A tryptophan on a strand was the most distinctive residue of this site on a DUF2487 family protein from Fictibacillus. Around it lay a proline-rich loop and helices bearing methionines, a valine and lysines. No binder here was made or tested: structures and outcomes alike were computed.

Target sequence: MKWKSQDVAIYHQSQEYVDTVVVPLIPMSFGTDMKTAAMMSQYARLIVEEMERQLHGRLFLVPEFVYGPFESEESLHLRLQAWRKHVKEAGFTHLFYVTSDVRWKKDEHLLEDPLLWVPAIPIETMSAEYQEEIVKEQAKQLFQVIVNEWSKAPL

Starting minibinder: DKKKVLEKYLKLLEEHKEEFKDNSVFAHAYKVLKNIDFFDESEKKILIKYMKILLKEYEKKKKQ

Computed backbone of the complex, before any changes:
Amino acid sequence: MKWKSQDVAIYHQSQEYVDTVVVPLIPMSFGTDMKTAAMMSQYARLIVEEMERQLHGRLFLVPEFVYGPFESEESLHLRLQAWRKHVKEAGFTHLFYVTSDVRWKKDEHLLEDPLLWVPAIPIETMSAEYQEEIVKEQAKQLFQVIVNEWSKAPL
Amino acid sequence: DKKKVLEKYLKLLEEHKEEFKDNSVFAHAYKVLKNIDFFDESEKKILIKYMKILLKEYEKKKKQ
Repeated sequence: MKWKSQDVAIYHQSQEYVDTVVVPLIPMSFGTDMKTAAMMSQYARLIVEEMERQLHGRLFLVPEFVYGPFESEESLHLRLQAWRKHVKEAGFTHLFYVTSDVRWKKDEHLLEDPLLWVPAIPIETMSAEYQEEIVKEQAKQLFQVIVNEWSKAPL
Repeated sequence: DKKKVLEKYLKLLEEHKEEFKDNSVFAHAYKVLKNIDFFDESEKKILIKYMKILLKEYEKKKKQ
């Protein structure tokens, strides 16, 4: 399921089966890090779209959580936690964050939900076929992590 | 030992710093490898595969 009005209509008919939210964590920067931030953003989008394609029917891919270099770690965690609260209050039992940004690794222990971290590939230097192969393989590995978390939930 | 393998990749990037200085992909890789202790064994396995892919693609482009 994606953030589209048509998918929301389907979600309302199947709410008990759509219990998982995926949030891409996207850095945006103007300056020396701009190209790297854009590269990480492109790769995260490719990964989460492939995850949604493989896991359609249970997974809701929501719009990106965008952040800048000017935000403190405290501000980032407070903003993300407000969204987490809203998502959990809506009845979603599983929430996953997806990113290539190493910024989230130091304070990963402060996240109350799993961080799915993947290194960004050089999309612009690879053939479309090779990109698709790598993205599918990475999404499959993240899918296995999600399935493991699903098995830990009480029924 | 996955950490030792990844430390060898970090040393390689440091030794060729001038060659990679304007490459955003290797700048990202360098930042990741500098923070290796924050990654678990499964993530380190992914990083080893990632470094192999990056270096293979870099050498391929260099020959063209």

The 64-residue binder faced the target with helices 2 and 3 and the loop between them. Each variant was built on, and compared with, the baseline: the best design up to that point.

Mutating isoleucine 46 to methionine, in helix 3, rendered the binder stickier toward the target in the prediction. Isoleucine had touched the target's Pro119; methionine kept that contact and added Trp117, probably because its longer, flexible chain could reach the ring. This variant became the baseline.

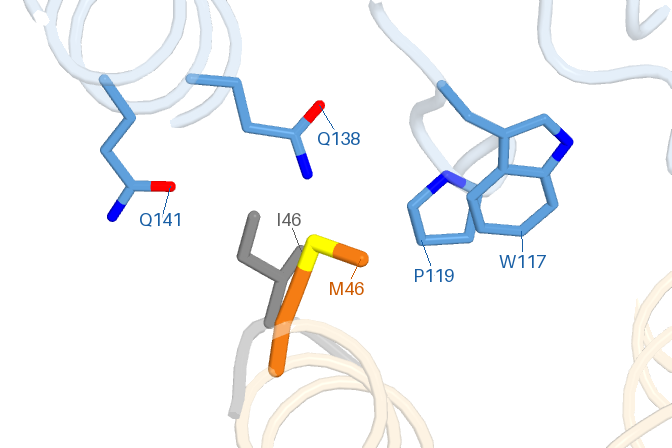
Isoleucine 46 (gray) to methionine (orange), with target residues, including Trp117 and Pro119, in blue. Dashes in these pictures mark polar contacts in a single prediction; the description keeps to bonds found in a majority of the models.

Compared with the baseline, the binder carrying alanine 27 to valine, phenylalanine 39 to glutamate and leucine 54 to glutamine showed a large loss of predicted affinity. It could not be placed reliably on the target. The binder's loop residue Phe39 had lain against the target's Val102, Lys105 and Trp117, and its Leu54 against Pro122. Polar replacements plausibly suited these greasy contacts poorly, though no mutation was isolated.

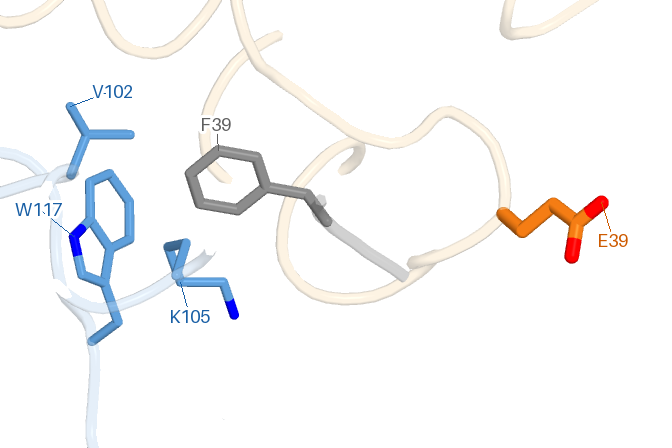
Phenylalanine 39 to glutamate, laid onto the earlier pose, near target Val102, Lys105 and Trp117.

Introducing histidine 28 to asparagine, asparagine 35 to tryptophan and tyrosine 50 to phenylalanine gave looser predicted binding. His28, in helix 2, had nestled among the target's Met39, Met40, Ser100 and Ala120, hydrogen-bonding to the Ala120 backbone; the smaller asparagine reached only Thr36 and Met39. Binder Phe50, lacking a hydroxyl, gave up its own bond to that backbone. Binder Trp35 added contact with the target's Lys106, apparently too little to compensate.

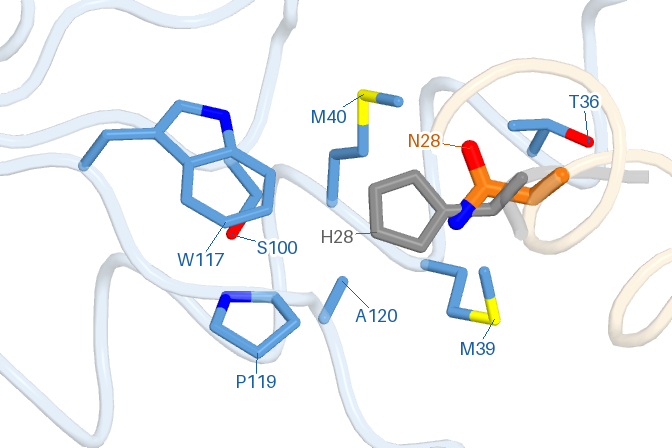
Histidine 28 to asparagine, near target Met39, Met40, Ser100 and Ala120.

The variant with serine 24 to alanine, valine 32 to isoleucine and tyrosine 50 to phenylalanine showed improved predicted binding and became the baseline. In helix 2, Ala24 gained a backbone hydrogen bond to the target's Thr36, and the larger Ile32 touched its Val102 as well as Trp117. Phe50, in helix 3, rested on the target's Pro119 and Ile121. Credit could not be divided, but the tyrosine hydroxyl seemed dispensable.

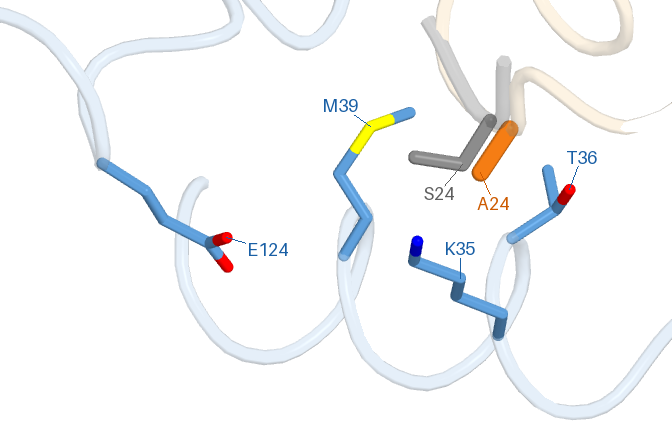
Serine 24 to alanine, beside target Lys35 and Thr36.

Mutating isoleucine 32 to lysine made the binder much less sticky in the model. No dependable pose emerged. Isoleucine had sat against the target's Val102 and Trp117, where burying a charge would probably be costly.

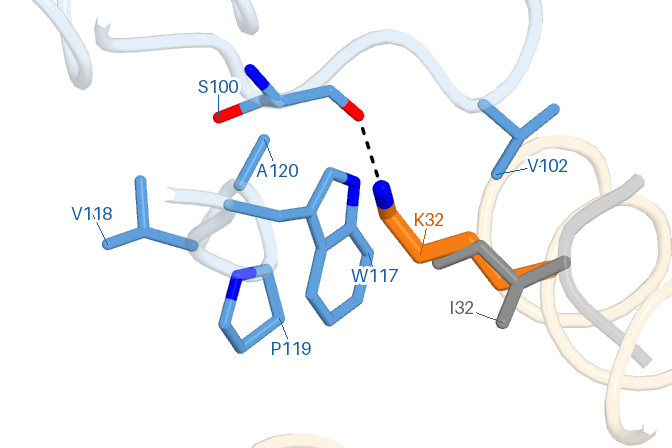
Isoleucine 32 to lysine, near target Val102, Trp117 and Pro119.

Relative to the baseline, histidine 28 to glutamine, phenylalanine 50 to isoleucine and leucine 54 to methionine brought a large loss of computed affinity. Binder Gln28 preserved the hydrogen bond to the target's Ala120 but lost Met40 and Ser100. Binder Ile50 kept its neighbors, while Met54 only grazed the target's Ala120 and Pro122. The hydrogen bond was apparently insufficient without snug packing around it.

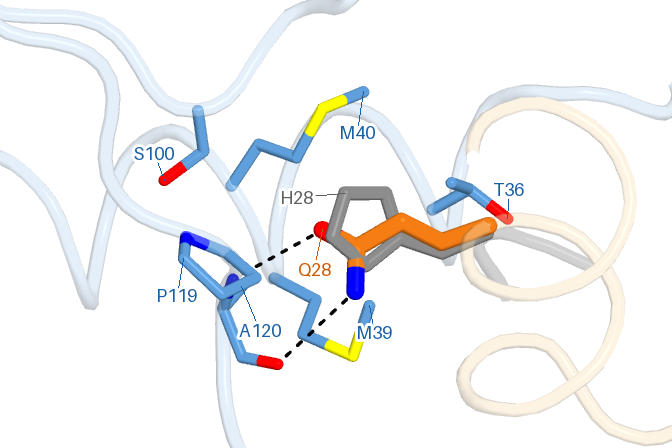
Histidine 28 to glutamine, near target Met39, Met40 and Ala120.

With isoleucine 32 to methionine and phenylalanine 50 to leucine, predicted binding was far looser. Binder Met32 traded the target's Val102 for Pro119, Leu50 still touched its Pro119 and Ile121, and Ala24 slipped off its Thr36. Both replacements were hydrophobic, which suggested that shape mattered too.

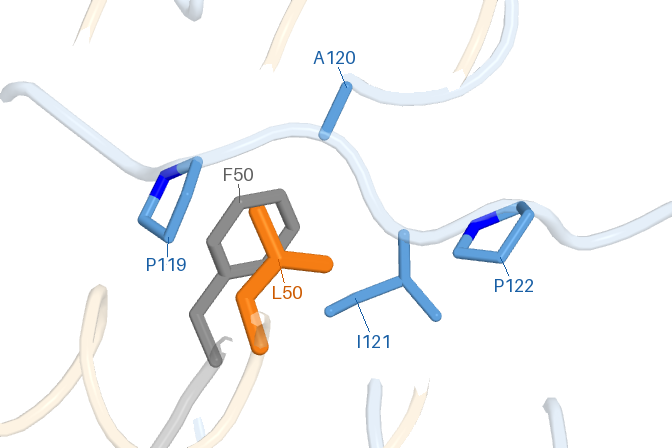
Phenylalanine 50 to leucine, beside target Pro119 and Ile121.

The variant with alanine 24 to methionine, alanine 27 to valine and glutamate 43 to glutamine showed reduced binding in the model. Binder Met24 left the target's Thr36 for Met39, losing the backbone hydrogen bond, while Val27 remained peripheral. In helix 3, Gln43 replaced a salt bridge to the target's Lys105 with a hydrogen bond. Either the added bulk or the lost charge might have hurt.

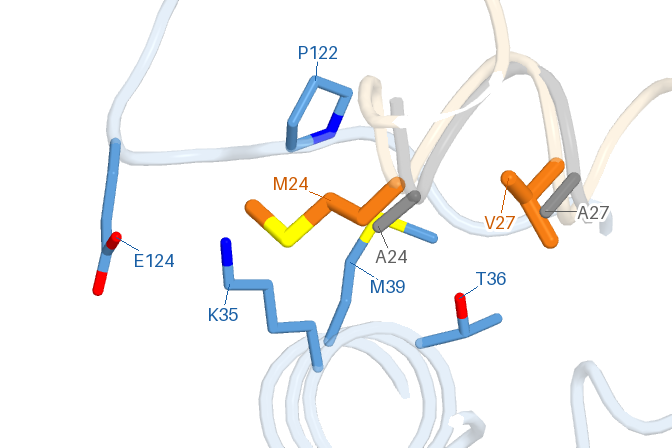
Alanine 24 to methionine and alanine 27 to valine, near target Lys35, Thr36 and Met39.

Together, valine 25 to proline and leucine 47 to isoleucine rendered the binder stickier in the prediction, and both were carried forward. Pro25, in helix 2, kept the target's Met39 and Pro122; Ile47, in helix 3, kept its Trp117 but lost Pro119. Binder Phe39 regained the target's Val102, whereas Met46 left Trp117 and Ala24 lost its hydrogen bond. These contacts did not explain the gain, though proline may have stiffened the backbone.

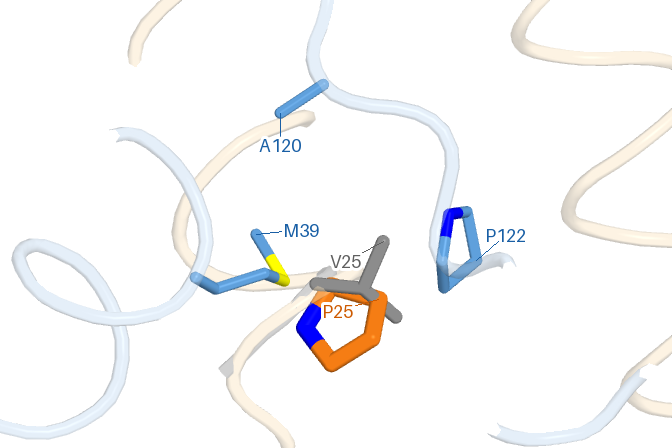
Valine 25 to proline, beside target Met39 and Pro122.

Compared with the new baseline, lysine 31 to glutamate left predicted affinity essentially unchanged and was not kept. This helix 2 position still touched the target's Val102 and gained a salt bridge to Lys106. Exposed ion pairs often yield little, because water competes for both charges.

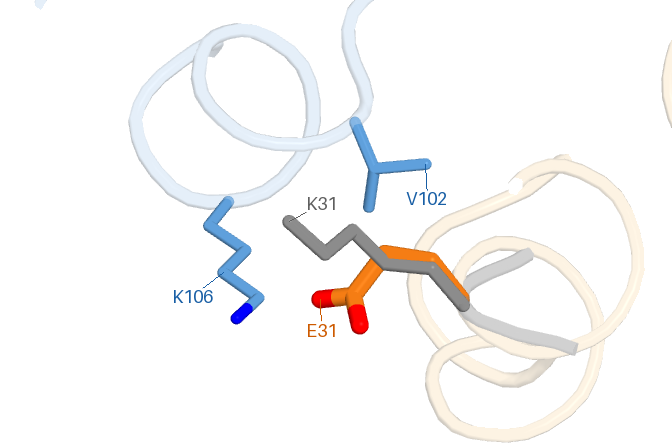
Lysine 31 to glutamate, near target Val102 and Lys106.

Introducing lysine 49 to phenylalanine, in helix 3, held predicted binding steady, and the baseline stayed. Lysine had skimmed the target's Glu137, whereas the ring leaned on Ile121. The new hydrophobic contact was perhaps too peripheral to matter.

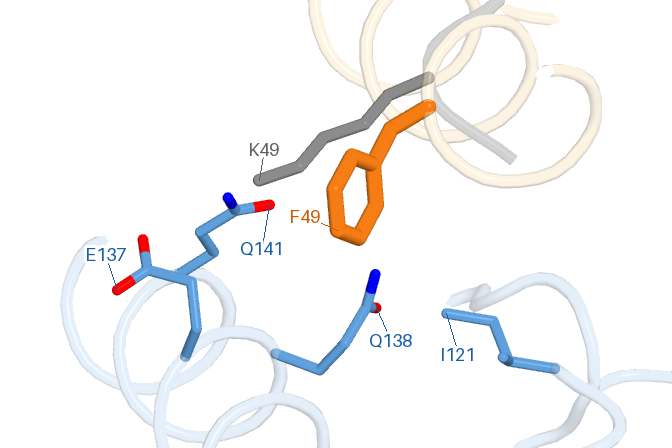
Lysine 49 to phenylalanine, near target Ile121 and Glu137.

The variant with histidine 28 to asparagine, isoleucine 32 to leucine and lysine 61 to threonine showed reduced predicted binding. Binder Asn28 again lost the target's Met40, Ser100 and Ala120, hydrogen bond included. Binder Leu32 missed the target's Pro119, which isoleucine now reached, and Thr61 gave up a faint touch on its Thr125. The recurring losses made the histidine a likely, though unisolated, cause.

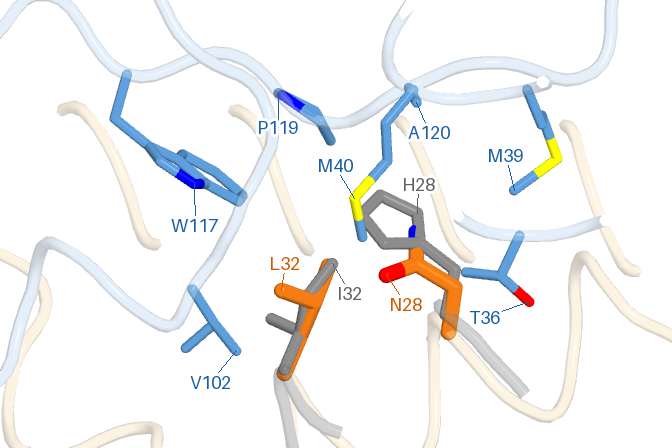
Histidine 28 to asparagine and isoleucine 32 to leucine, near target Met40, Trp117 and Ala120.

Alanine 24 to leucine with glutamate 57 to glutamine made the binder less sticky in the model. Binder Gln57 stayed on the target's Met126. Leu24 spread onto the target's Met39, while binder Pro25 lost that same residue, suggesting that a bulky side chain crowded its neighbor.

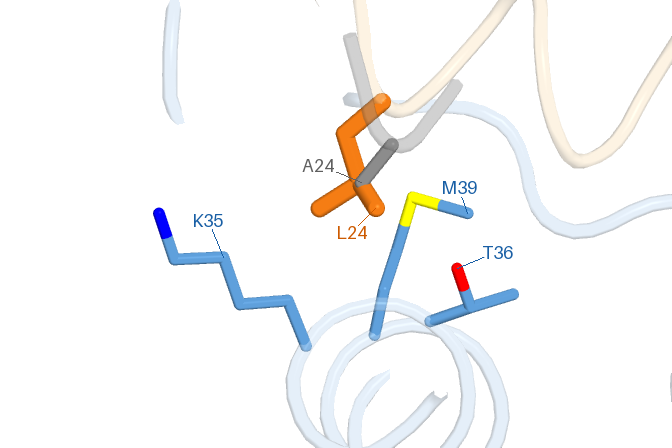
Alanine 24 to leucine, beside target Lys35, Thr36 and Met39.

Against the baseline, phenylalanine 39 to leucine, glutamate 43 to glutamine and leucine 54 to methionine produced a large loss of predicted affinity. Binder Leu39 and Ile32 both lost the target's Val102. Binder Gln43 touched the target's Trp117 but held Lys105 without a salt bridge, and Met54 remained on its Pro122. Losing both ring and charge may have loosened this patch.

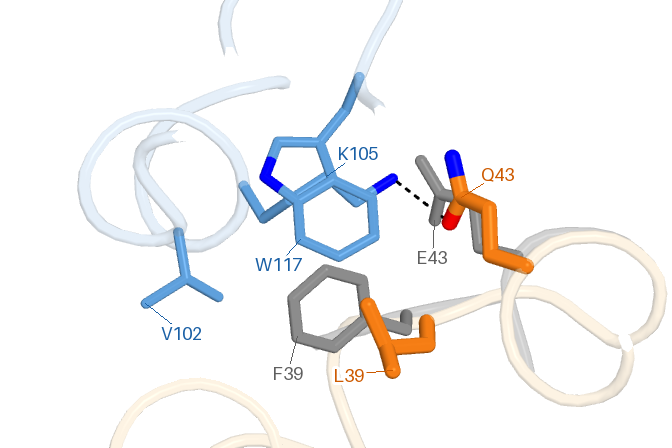
Phenylalanine 39 to leucine and glutamate 43 to glutamine, near target Val102, Lys105 and Trp117.

With phenylalanine 38 to tyrosine, in helix 2, modelled binding stayed about level, and the mutation was dropped. Either ring lay against the target's Lys105 and Lys106; the hydroxyl found no evident partner.

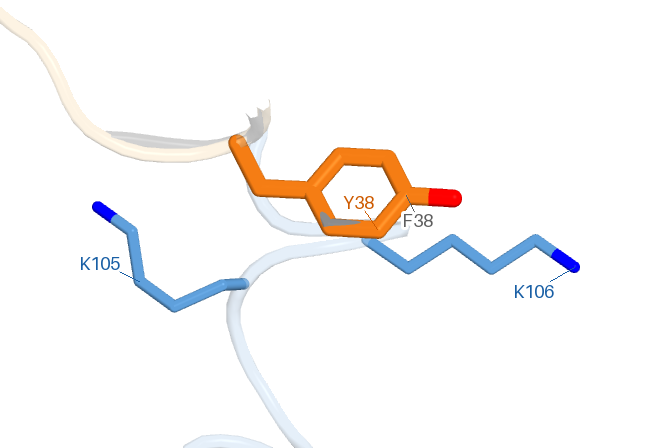
Phenylalanine 38 to tyrosine, beside target Lys105 and Lys106.

The variant with lysine 49 to phenylalanine and leucine 54 to threonine showed essentially unchanged predicted binding and was not adopted. Binder Phe49 again met the target's Ile121. The shorter Thr54 hardly reached the target's Pro122, but binder Phe50 now did, and Glu57 hydrogen-bonded to the target's Thr125, perhaps making up the difference.

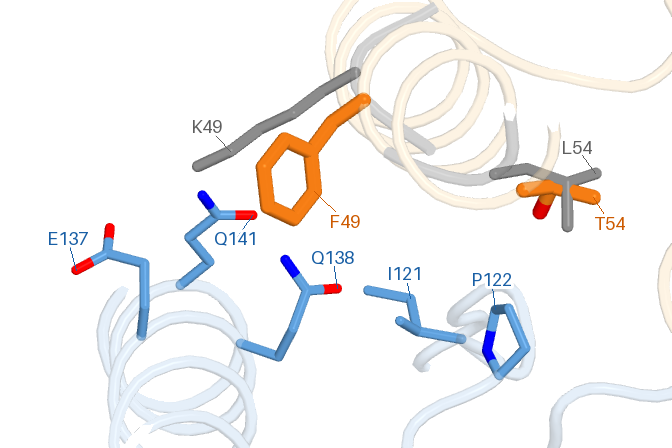
Lysine 49 to phenylalanine and leucine 54 to threonine, near target Ile121 and Pro122.

Lysine 31 to alanine, isoleucine 32 to glutamate and lysine 49 to arginine rendered the binder far less sticky in the prediction. Binder Arg49 formed a salt bridge with the target's Glu137, but Ala31, Glu32 and Phe39 all withdrew from the target's Val102. Glutamate put a charge against the target's Trp117 and Pro119, probably as unwelcome there as lysine had been.

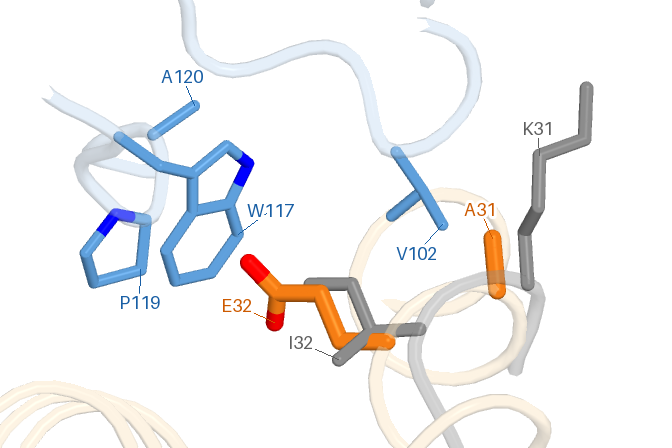
Isoleucine 32 to glutamate and lysine 31 to alanine, near target Val102, Trp117 and Pro119.

Compared with the baseline, alanine 27 to valine alone showed no real change in predicted affinity and was set aside. Both residues only brushed the target's Thr36, and binder Lys31 exchanged the target's Val102 for a salt bridge to Asp33. Valine therefore seemed an unlikely cause of the earlier losses that included it.

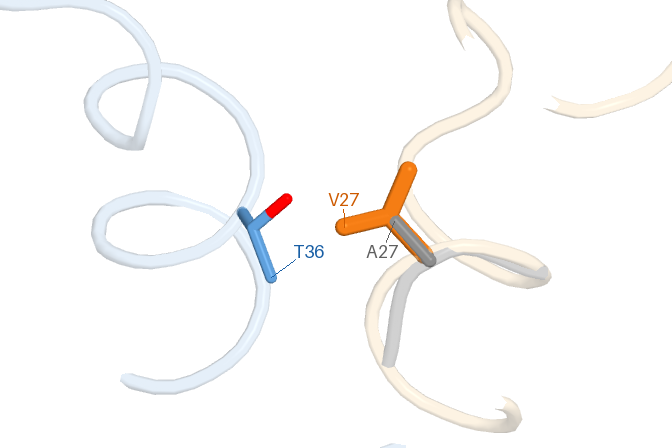
Alanine 27 to valine, beside target Thr36.

Introducing glutamate 43 to glutamine, isoleucine 47 to methionine and phenylalanine 50 to methionine gave looser predicted binding. Binder Gln43 again gave up the salt bridge to the target's Lys105. Binder Met47 stayed on the target's Trp117, but Met50 lost its Ala120, perhaps covering the loop less well than a flat ring.

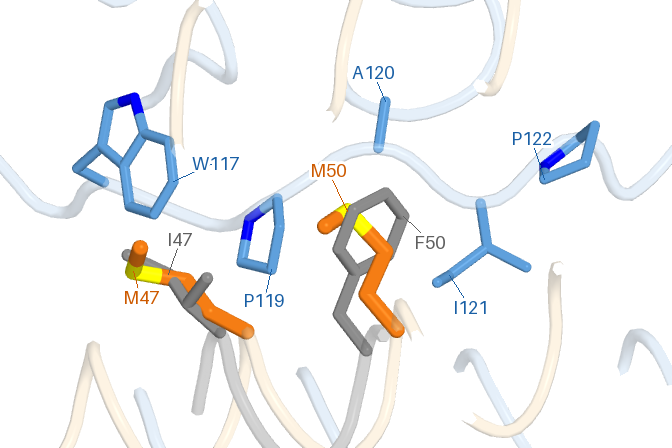
Phenylalanine 50 to methionine and isoleucine 47 to methionine, near target Trp117, Pro119 and Ala120.

The best design overall combined Ala24, Pro25, Ile32, Met46, Ile47 and Phe50. It was predicted to bind far better than the start, with a confidently modelled interface.

Final sequence: DKKKVLEKYLKLLEEHKEEFKDNAPFAHAYKILKNIDFFDESEKKMIIKFMKILLKEYEKKKKQ

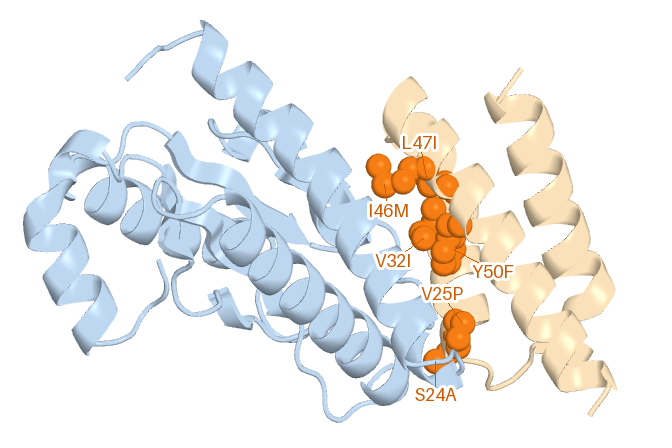
The final complex, with the target pale blue, the binder pale orange and side chains differing from the start as orange spheres.

The predictions favored a close hydrophobic fit over the target's Val102, Trp117 and Pro119 to Pro122. On the binder, that meant isoleucine at 32, methionine at 46, isoleucine at 47 and aromatic rings at 39 and 50. They also favored histidine at 28, tucked against the target's methionines and bonded to its Ala120 backbone, glutamate at 43 facing its Lys105, and compact alanine and proline at 24 and 25. Many of these preferences rested on combined mutations and remained inferences.

Binder positions 27, 31, 38 and 49 tolerated substitutions without predicted gain, as did 54 with threonine. The models argued most clearly against charge at 32, and more tentatively against bulk at 24, neutralizing 43, or giving up the rings at 28, 39 and 50.